The target was an NAD(P)-dependent oxidoreductase from Hyphomicrobiales.

Target sequence: SLPYLSVSSGVFEVGPEMALAIRNPGSAPILMASNWLAGAATFPALQVARDFRSIDTIAITVVLDEEDMGGPAAFADFQRLTESAPNPLEIKDGRWRWIKGEEAKRRFIDIDGTEVEASAYSPLDVLSLSTATSAKSIRFDLVYGVSASRRRGDAFSTEIAIETTGELLTGEKVHKRLDIVHPEGQAPLTALHVALGIERLLGLSSGEPVKPGLYLPDLLMDPEHVIRRMKEFGTVFHQD

Starting minibinder sequence: SLVSFEITSLNGKPFRFPPPGGSMNIEITPLPNDDGDDNVVEVLLLVTTSDDDDDDDDDLYILRLYRPPS

Predicted starting complex, target first:
Amino acid sequence: SLPYLSVSSGVFEVGPEMALAIRNPGSAPILMASNWLAGAATFPALQVARDFRSIDTIAITVVLDEEDMGGPAAFADFQRLTESAPNPLEIKDGRWRWIKGEEAKRRFIDIDGTEVEASAYSPLDVLSLSTATSAKSIRFDLVYGVSASRRRGDAFSTEIAIETTGELLTGEKVHKRLDIVHPEGQAPLTALHVALGIERLLGLSSGEPVKPGLYLPDLLMDPEHVIRRMKEFGTVFHQD
Amino acid sequence: SLVSFEITSLNGKPFRFPPPGGSMNIEITPLPNDDGDDNVVEVLLLVTTSDDDDDDDDDLYILRLYRPPS
């Protein structure tokens, strides 16, 4: 009955994790931590969502710096895996939909005002947000290129932008943007979220150890707590 | 910077997450805390990846979780 944590890159890789759970129902707690960076985008998106009465769209765009991959060989692996993957999935008007053709690209204005091209991607964030919010449309895009910090002459960083459109609890219709930057890149931030997941599974952060079952990160952890741990870890948050 | 956890390799292989498109599975085993340090919880991680499955890719790591001082 030992806990098990799984990290996969997207919705399409979840099958092996589900097969494991099906073969051993109730034998162990299994955390599917296949959200971007094991939850680094999902938890802030959930926190922003708390301000809304209704949500039309949640759009997440992440910037993965070319230098943050560990070099050209890792980039080549990423390209091969991405080229062989099925079309990405989104939630559009309440329904799962394949993103095809030119719809798989969009223009994104990075935190420094630079316009870049983003490509549709499908980590488990879309699933988590589709089940944890009433958002009508949810989309995730990836920019692989140069982070804003490198454009200004500093070391690479990793970036997450969360754009939420809808009606606030106050009644106002708005477009909110939250920008999240981790100065040391994606690997330490991923390790933080895995460590947080393990703390929760073992009952070290709250309550009792997690009971056997199959879990998404948002089922186990409170967004406010995760965000606090991210800030303590050096992650910078900026909201319009 | 404030450090609240560490991951140490037991075989010298640095802990790395796979690139997007890869996968990683982590079996989690809490270790006994017989040394009397209540501020540290040690956890054994057995890590399996899908990227290079002809080798024995099972790697062992110690995750040390540091409890904040009271």

All structures and binding outcomes here were predicted by computation, not measured.

The first trial changed the binder's proline 19 to isoleucine and leucine 65 to valine. Pro19, in a loop, had grazed the target's Met69 and Asp77, while Leu65 lay against its Glu199. In the model, the pair appeared to leave the binder worse at binding. Ile19 settled against the target's Met69, Asp77 and Leu81, and Val65 still reached Glu199, so the contacts did not explain the decline. The starting design remained the running best.

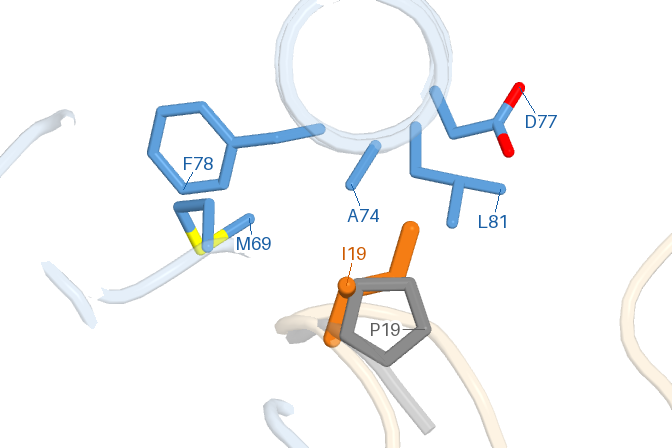
Proline 19 to isoleucine near the target's Met69, Asp77 and Leu81, with the old side chain gray, the new one orange and target residues blue. The close-ups each come from a single predicted structure, whose polar contacts are dashed; some don't hold up in repeat predictions, and the text doesn't count them.

The second trial changed isoleucine 28 to threonine and threonine 29 to isoleucine in the binder's second strand. Ile28 had made a backbone hydrogen bond with the target's Pro3 and nestled among Pro3, Tyr4, Ile198 and Leu202; Thr29 only brushed the target's Leu2. Predicted affinity decreased relative to the running best. Thr28 hydrogen-bonded to Pro3 but kept its packing only with Ile198, while Ile29 met Leu2. A small polar residue probably covered this greasy patch less well.

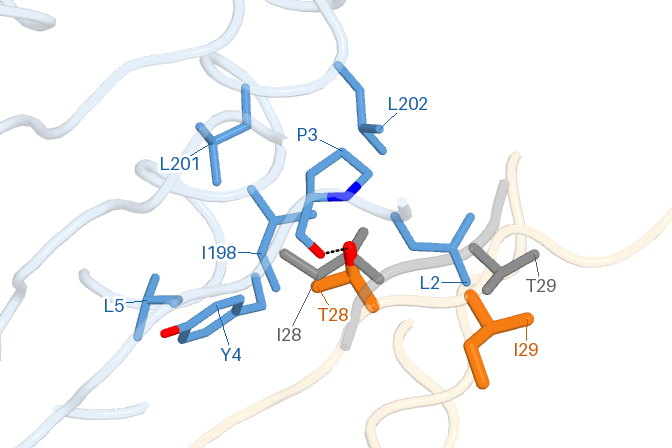
Isoleucine 28 to threonine and threonine 29 to isoleucine, with the target's Leu2, Pro3, Tyr4, Ile198 and Leu202.

The third trial changed valine 3 to serine and leucine 65 to tyrosine. The binder's Val3 had no lasting contact, and Leu65 touched the target's Glu199. Computed affinity was roughly maintained. Ser3 skimmed the target's Arg229, while Tyr65 lay against Ala195, Glu199 and Leu204 and hydrogen-bonded to the backbones of Ala195 and Glu199. Extra contacts need not bring a predicted gain, and neither substitution was kept.

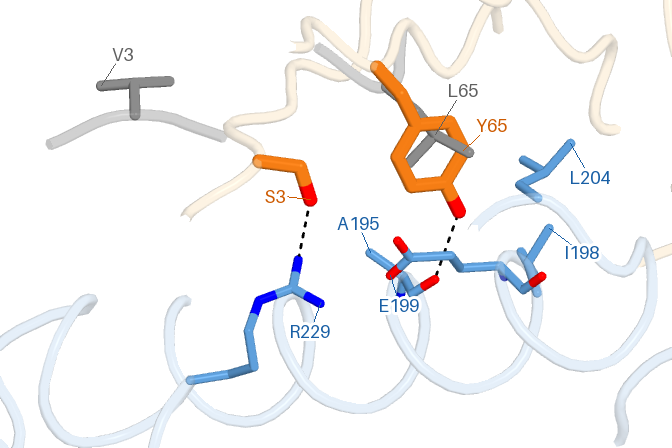
Leucine 65 to tyrosine and valine 3 to serine, with the target's Ala195, Glu199, Leu204 and Arg229.

The fourth trial changed serine 4 to aspartate and leucine 45 to alanine, both in binder strands. Ser4 had hydrogen-bonded to the target's Arg229, and Leu45 lightly touched its Ile198. The variant's modelled grip loosened greatly. Asp4 only grazed Leu192 and Arg229, forming no salt bridge, and Ala45 lost contact. The binder's Phe5 also left the target's Phe233. Either the missing hydrogen bond or a cavity left by leucine may have unsettled the neighboring packing.

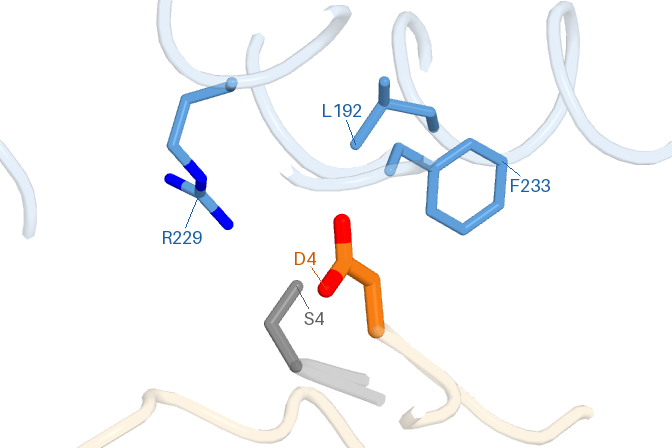
Serine 4 to aspartate, with the target's Leu192, Arg229 and Phe233.

The fifth trial changed phenylalanine 5 to valine and proline 30 to glutamate. Phe5, on the binder's first strand, had covered the target's Ala191, Leu192, Ala195 and Phe233, and Pro30 rested on its Leu202. Following these substitutions, the complex showed impaired predicted binding. Val5 reached only the alanines, and Glu30 merely brushed Leu202 and Leu204. Both changes gave up nonpolar contact, so either could have contributed.

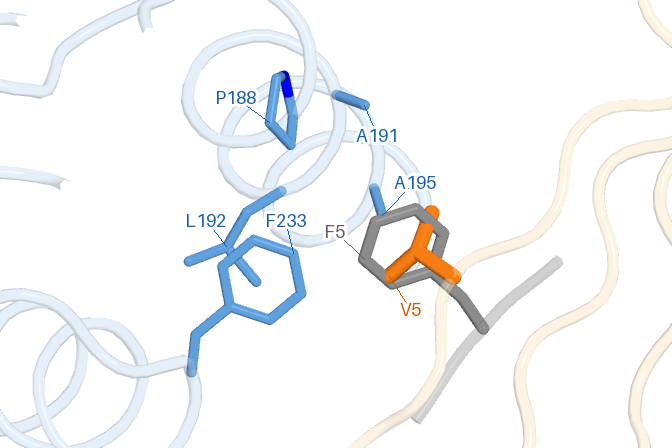
Phenylalanine 5 to valine, with the target's Ala191, Leu192, Ala195 and Phe233.

The sixth trial changed glycine 21 to methionine and arginine 67 to tyrosine, both in binder loops. The backbone of Gly21 had hydrogen-bonded to the target's Ser9, and Arg67 scarcely reached its Leu204. Predicted recognition of the target was better. Met21 kept the Ser9 bond and added packing against Phe78, Leu81 and Tyr121, while Tyr67 leaned on the target's Glu199 and hydrogen-bonded to it. Either the added nonpolar cover or the new hydrogen bond could have helped. Both substitutions entered the running best.

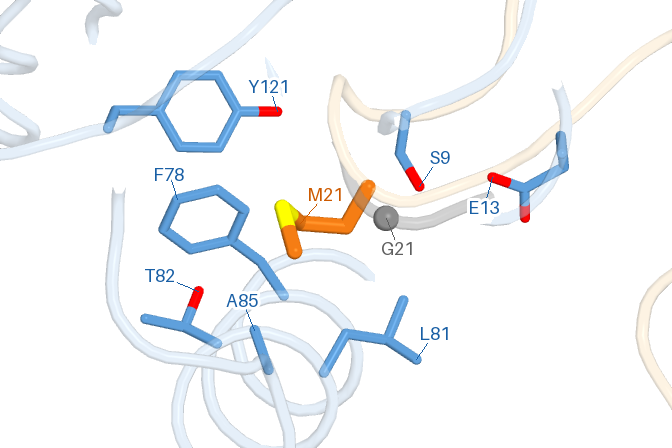
Glycine 21 to methionine, with the target's Ser9, Phe78, Leu81 and Tyr121.

The seventh trial changed isoleucine 26 to lysine and valine 43 to methionine. The binder's Ile26 had paired backbone to backbone with the target's Leu5 and lain against it, while Val43, on the third strand, touched the target's Leu202. The model suggested a binder far worse at binding. It could not place this variant reliably, so no new contacts could be read. A charge beside Leu5 or crowding at position 43 were both plausible causes.

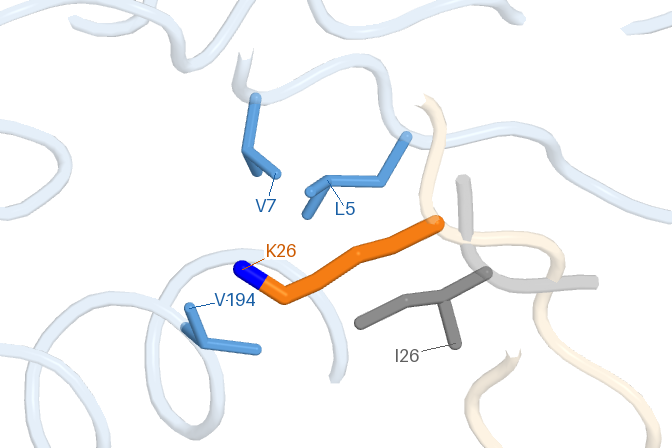
Isoleucine 26 to lysine, with the target's Leu5, Val7 and Val194.

The eighth trial changed phenylalanine 17 to threonine and isoleucine 26 to valine. Phe17, in a binder loop, had spanned the target's Thr190, Ala191 and Val194, and Ile26 was paired with its Leu5. Expected affinity fell below that of the running best. Val26 preserved both the backbone pairing and the packing, whereas Thr17 touched only Thr190. Losing the ring's broad cover of the helix seemed the likelier cause, though it was not tested alone.

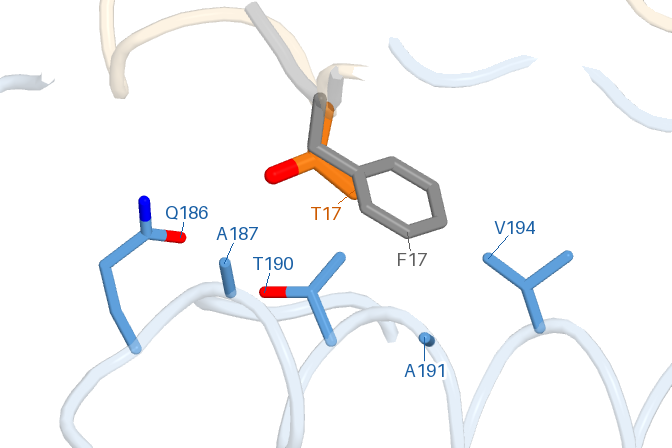
Phenylalanine 17 to threonine, with the target's Thr190, Ala191 and Val194.

The ninth trial combined isoleucine 26 to valine with valine 43 to methionine, at the binder residues touching the target's Leu5 and Leu202 respectively. Predicted affinity worsened sharply. Val26 again held Leu5, and Met43 reached Ile198 as well as Leu202, but the binder's Pro20 and Met21 lost the target's Leu64 and Tyr121 respectively. Both variants carrying Met43 had fared very poorly, suggesting that its longer side chain disturbed the fit, although position 26 changed each time too.

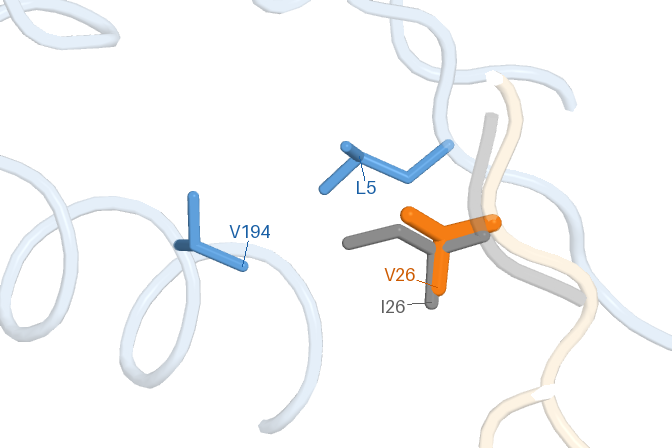
Isoleucine 26 to valine, with the target's Leu5 and Val194.

The tenth trial changed leucine 2 to phenylalanine and methionine 21 to glycine. The binder's Leu2 had offered only a backbone hydrogen bond to the target's Arg229; Met21 bonded to its Ser9 and touched Phe78, Leu81 and Tyr121. The predicted grip tightened. Phe2 kept the Arg229 bond and spread over Leu192, Ala195, Leu196, Glu199, Arg229 and Phe233. The backbones of the binder's Gly21 and Gly22 bonded to the target's Tyr121 and Ser9 respectively, and Pro20 met its Phe78 and Tyr121. The ring probably filled unused, largely nonpolar surface, though the resettled loop may also have helped. This became the running best, carrying Phe2 and Tyr67 with Gly21 restored.

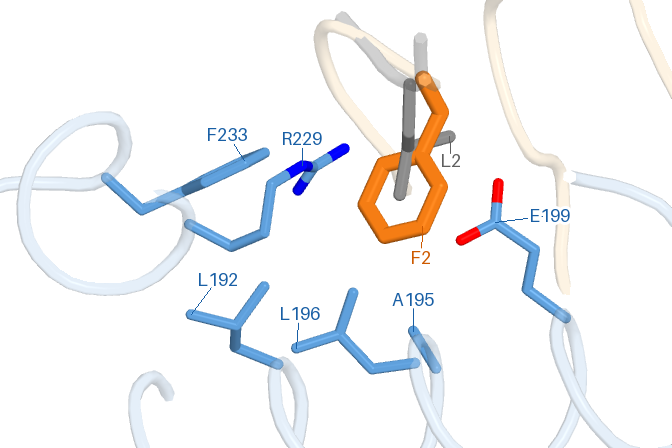
Leucine 2 to phenylalanine, with the target's Leu192, Ala195, Leu196, Glu199, Arg229 and Phe233.

The eleventh trial changed proline 20 to arginine and isoleucine 26 to alanine. The binder's Pro20 had sat among the target's Trp36, Leu64, Met69, Phe78 and Tyr121, and Ile26 against its Leu5. Afterward, modelled binding was impaired. Arg20 touched only Thr82 and Tyr121, while Ala26 kept the backbone pairing without the side-chain packing. A long, charged residue probably suited the hydrophobic pocket poorly, and alanine seemed too short to cover Leu5.

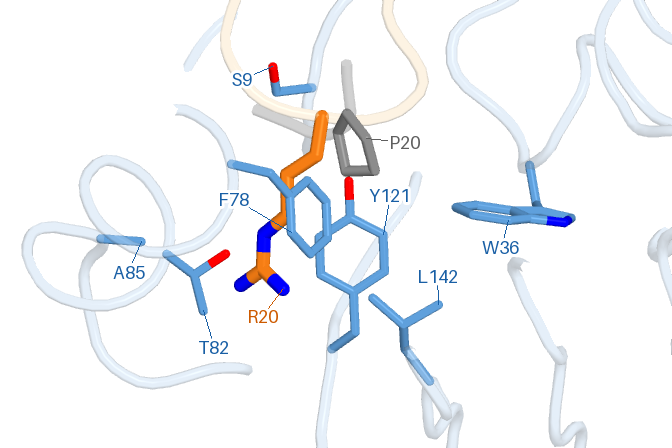
Proline 20 to arginine, with the target's Trp36, Phe78, Thr82 and Tyr121.

The twelfth trial changed phenylalanine 5 to asparagine and isoleucine 7 to alanine. The binder's Phe5 had covered the target's Ala191, Leu192, Ala195 and Phe233, with Ile7 just reaching Ala191. Computed recognition was much poorer. Asn5 retained only Ala195, and Ala7 made no lasting contact. Asparagine is both smaller and more polar than phenylalanine, which likely left the patch poorly covered, though shortening Ile7 may have added to the loss.

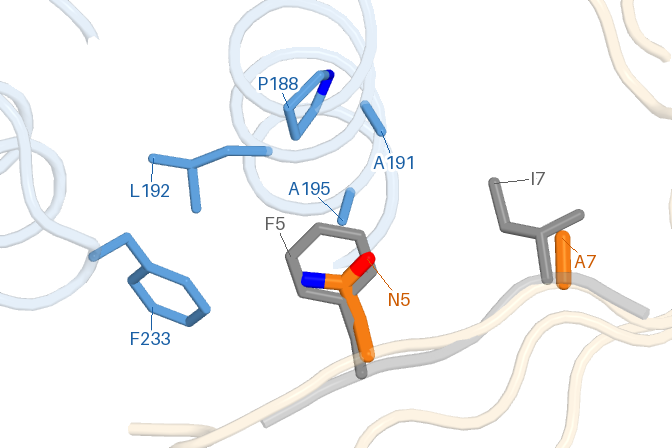
Phenylalanine 5 to asparagine and isoleucine 7 to alanine, with the target's Ala191, Leu192, Ala195 and Phe233.

The thirteenth trial changed methionine 24 to threonine and tyrosine 67 to glycine. The binder's Met24 had paired through its backbone with the target's Val7, and Tyr67 hydrogen-bonded to its Glu199. In the model, the binder appeared worse at binding. Thr24 kept the pairing and added packing against Val7, whereas Gly67 lost touch with the target. The missing tyrosine hydrogen bond was therefore the more evident explanation, though not an isolated one.

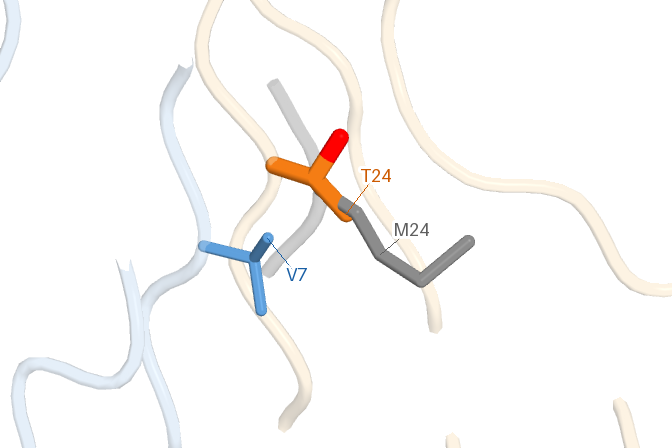
Methionine 24 to threonine, with the target's Val7.

The fourteenth trial changed glutamate 27 to lysine and aspartate 51 to asparagine. The binder's Glu27 had brushed the target's Tyr4, and Asp51, in a loop, had no stable contact. Predicted affinity approximately matched the running best. Lys27 lay along the target's Leu2 and Tyr4, and Asn51 stayed clear. Charge at these peripheral positions seemed to matter little, and neither substitution was kept.

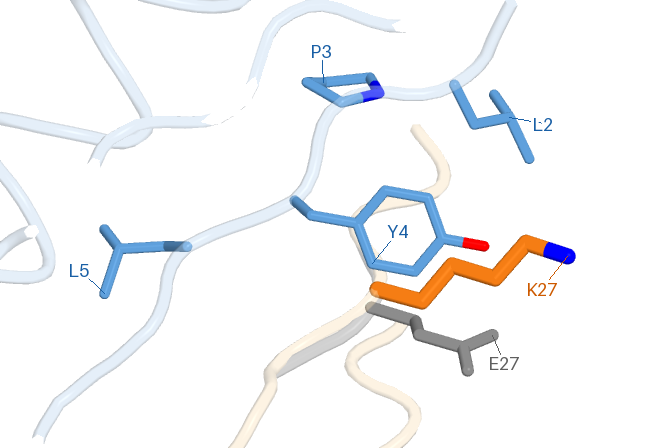
Glutamate 27 to lysine, with the target's Leu2 and Tyr4.

The fifteenth trial changed phenylalanine 2 to glutamate and proline 20 to leucine. The binder's Phe2 had covered the target patch around Leu192, Leu196 and Phe233, and Pro20 occupied the pocket by its Trp36. Expected affinity worsened greatly. Glu2 made no lasting contact, while Leu20 stayed in the pocket, losing Met69 but gaining Leu142. Placing a carboxylate by nonpolar surface and the target's Glu199 was probably the larger problem, although losing proline's rigidity could also have mattered.

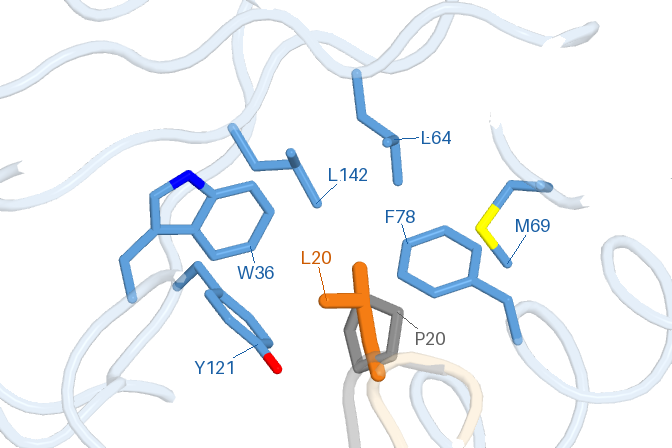
Proline 20 to leucine, with the target's Trp36, Leu64, Met69, Phe78, Tyr121 and Leu142.

The sixteenth trial changed serine 23 to tyrosine and methionine 24 to phenylalanine. The binder's Ser23 had skimmed the target's Val7 and Ser8, and Met24 paired with the Val7 backbone. The modelled grip loosened. Tyr23 rested on Ser8, and Phe24 kept the pairing while leaning on Val7. These added contacts gave no clear reason for the decline.

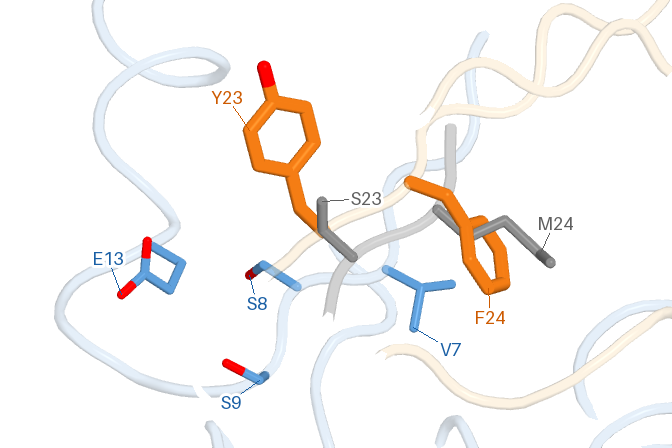
Methionine 24 to phenylalanine and serine 23 to tyrosine, with the target's Val7, Ser8 and Ser9.

The seventeenth trial changed phenylalanine 5 to valine and asparagine 25 to glutamine. The binder's Phe5 still covered the target's Ala191, Leu192, Ala195 and Phe233, while Asn25 lightly touched its Ser6 and Glu17. The resulting complex showed weaker predicted binding. Val5 reached only Ala195, and Gln25 stayed marginal, near Leu5 and Ser6. Every smaller replacement for Phe5 had lost Leu192 and Phe233, suggesting that the ring's reach mattered.

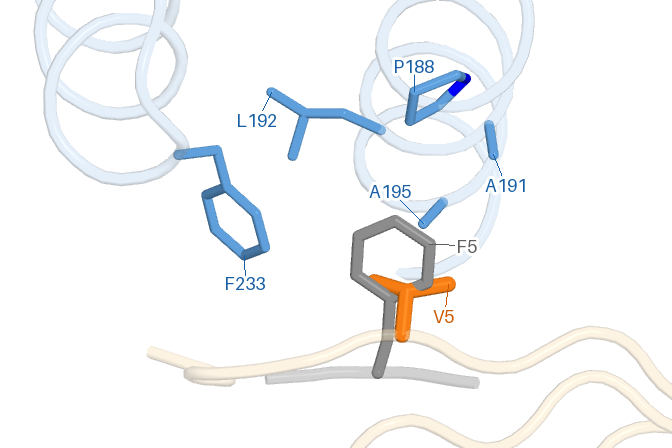
Phenylalanine 5 to valine, with the target's Ala191, Leu192, Ala195 and Phe233.

The eighteenth trial changed phenylalanine 2 to methionine and serine 23 to asparagine. The binder's Phe2 had stretched across the target's Leu192, Ala195, Leu196, Glu199, Arg229 and Phe233, and Ser23 grazed its Val7 and Ser8. Predicted recognition was poorer. Met2 touched Ala195, Leu196 and Glu199, with backbone hydrogen bonds to Glu199 and Arg229, but missed Leu192 and Phe233. Asn23 rested on Ser8. A flexible hydrophobic chain apparently replaced the ring only in part, though Asn23 could have shared responsibility.

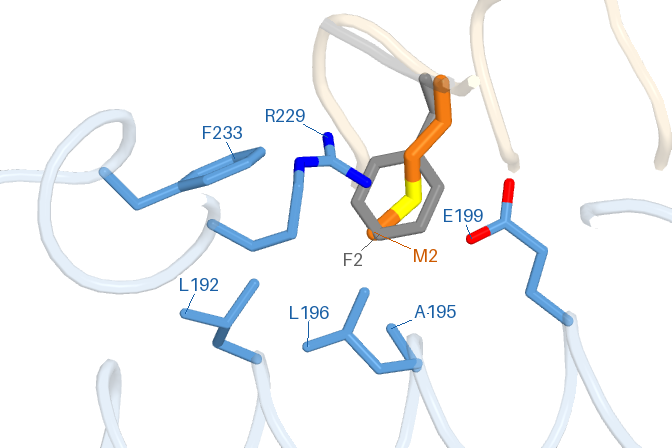
Phenylalanine 2 to methionine, with the target's Leu192, Ala195, Leu196, Glu199, Arg229 and Phe233.

The overall best was the design from the tenth trial, which differed from the start only by leucine 2 to phenylalanine and arginine 67 to tyrosine. It was predicted to bind far better than the start, with a confidently modelled interface.

Final sequence: SFVSFEITSLNGKPFRFPPPGGSMNIEITPLPNDDGDDNVVEVLLLVTTSDDDDDDDDDLYILRLYYPPS

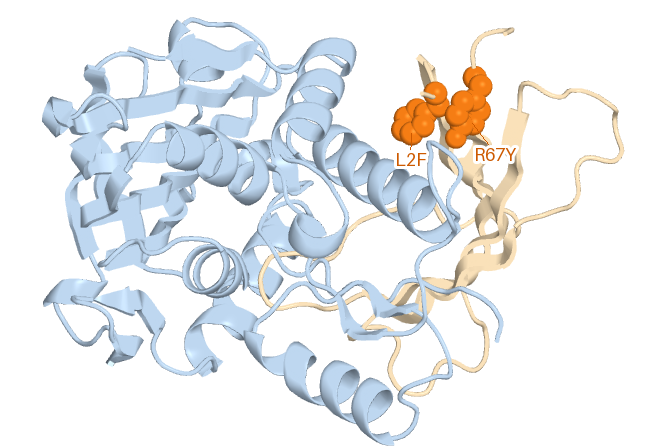
The final complex, with the target pale blue, the binder pale orange and the side chains that differ from the start as orange spheres.

Because substitutions came in pairs, preferences at individual positions remained inferences. Above all, the predictions favored broad nonpolar cover of the target's helical surface: phenylalanines at binder positions 2 and 5 reaching its Leu192, Ala195 and Phe233, and another at 17 over its Thr190, Ala191 and Val194. They also favored a binder strand pairing with the target's Leu5 and Val7 through positions 26 and 24, with isoleucines at 26 and 28. The binder's Ile28, Pro30, Val43 and Leu63 together covered the target's Ile198 and Leu202.

In the binder's loops, the predictions favored proline at 20 in the pocket by the target's Trp36 and Phe78, glycines at 21 and 22 offering backbone hydrogen bonds to its Tyr121 and Ser9, and tyrosine at 67 bonding to its Glu199. They disfavored variants with smaller, polar or charged residues at the hydrophobic anchors, with methionine at 43, with aspartate at 4 alongside alanine at 45, or with aromatics at both 23 and 24. Added contacts alone were a poor guide; the best predicted design kept its existing anchors while covering more of the target's nonpolar surface.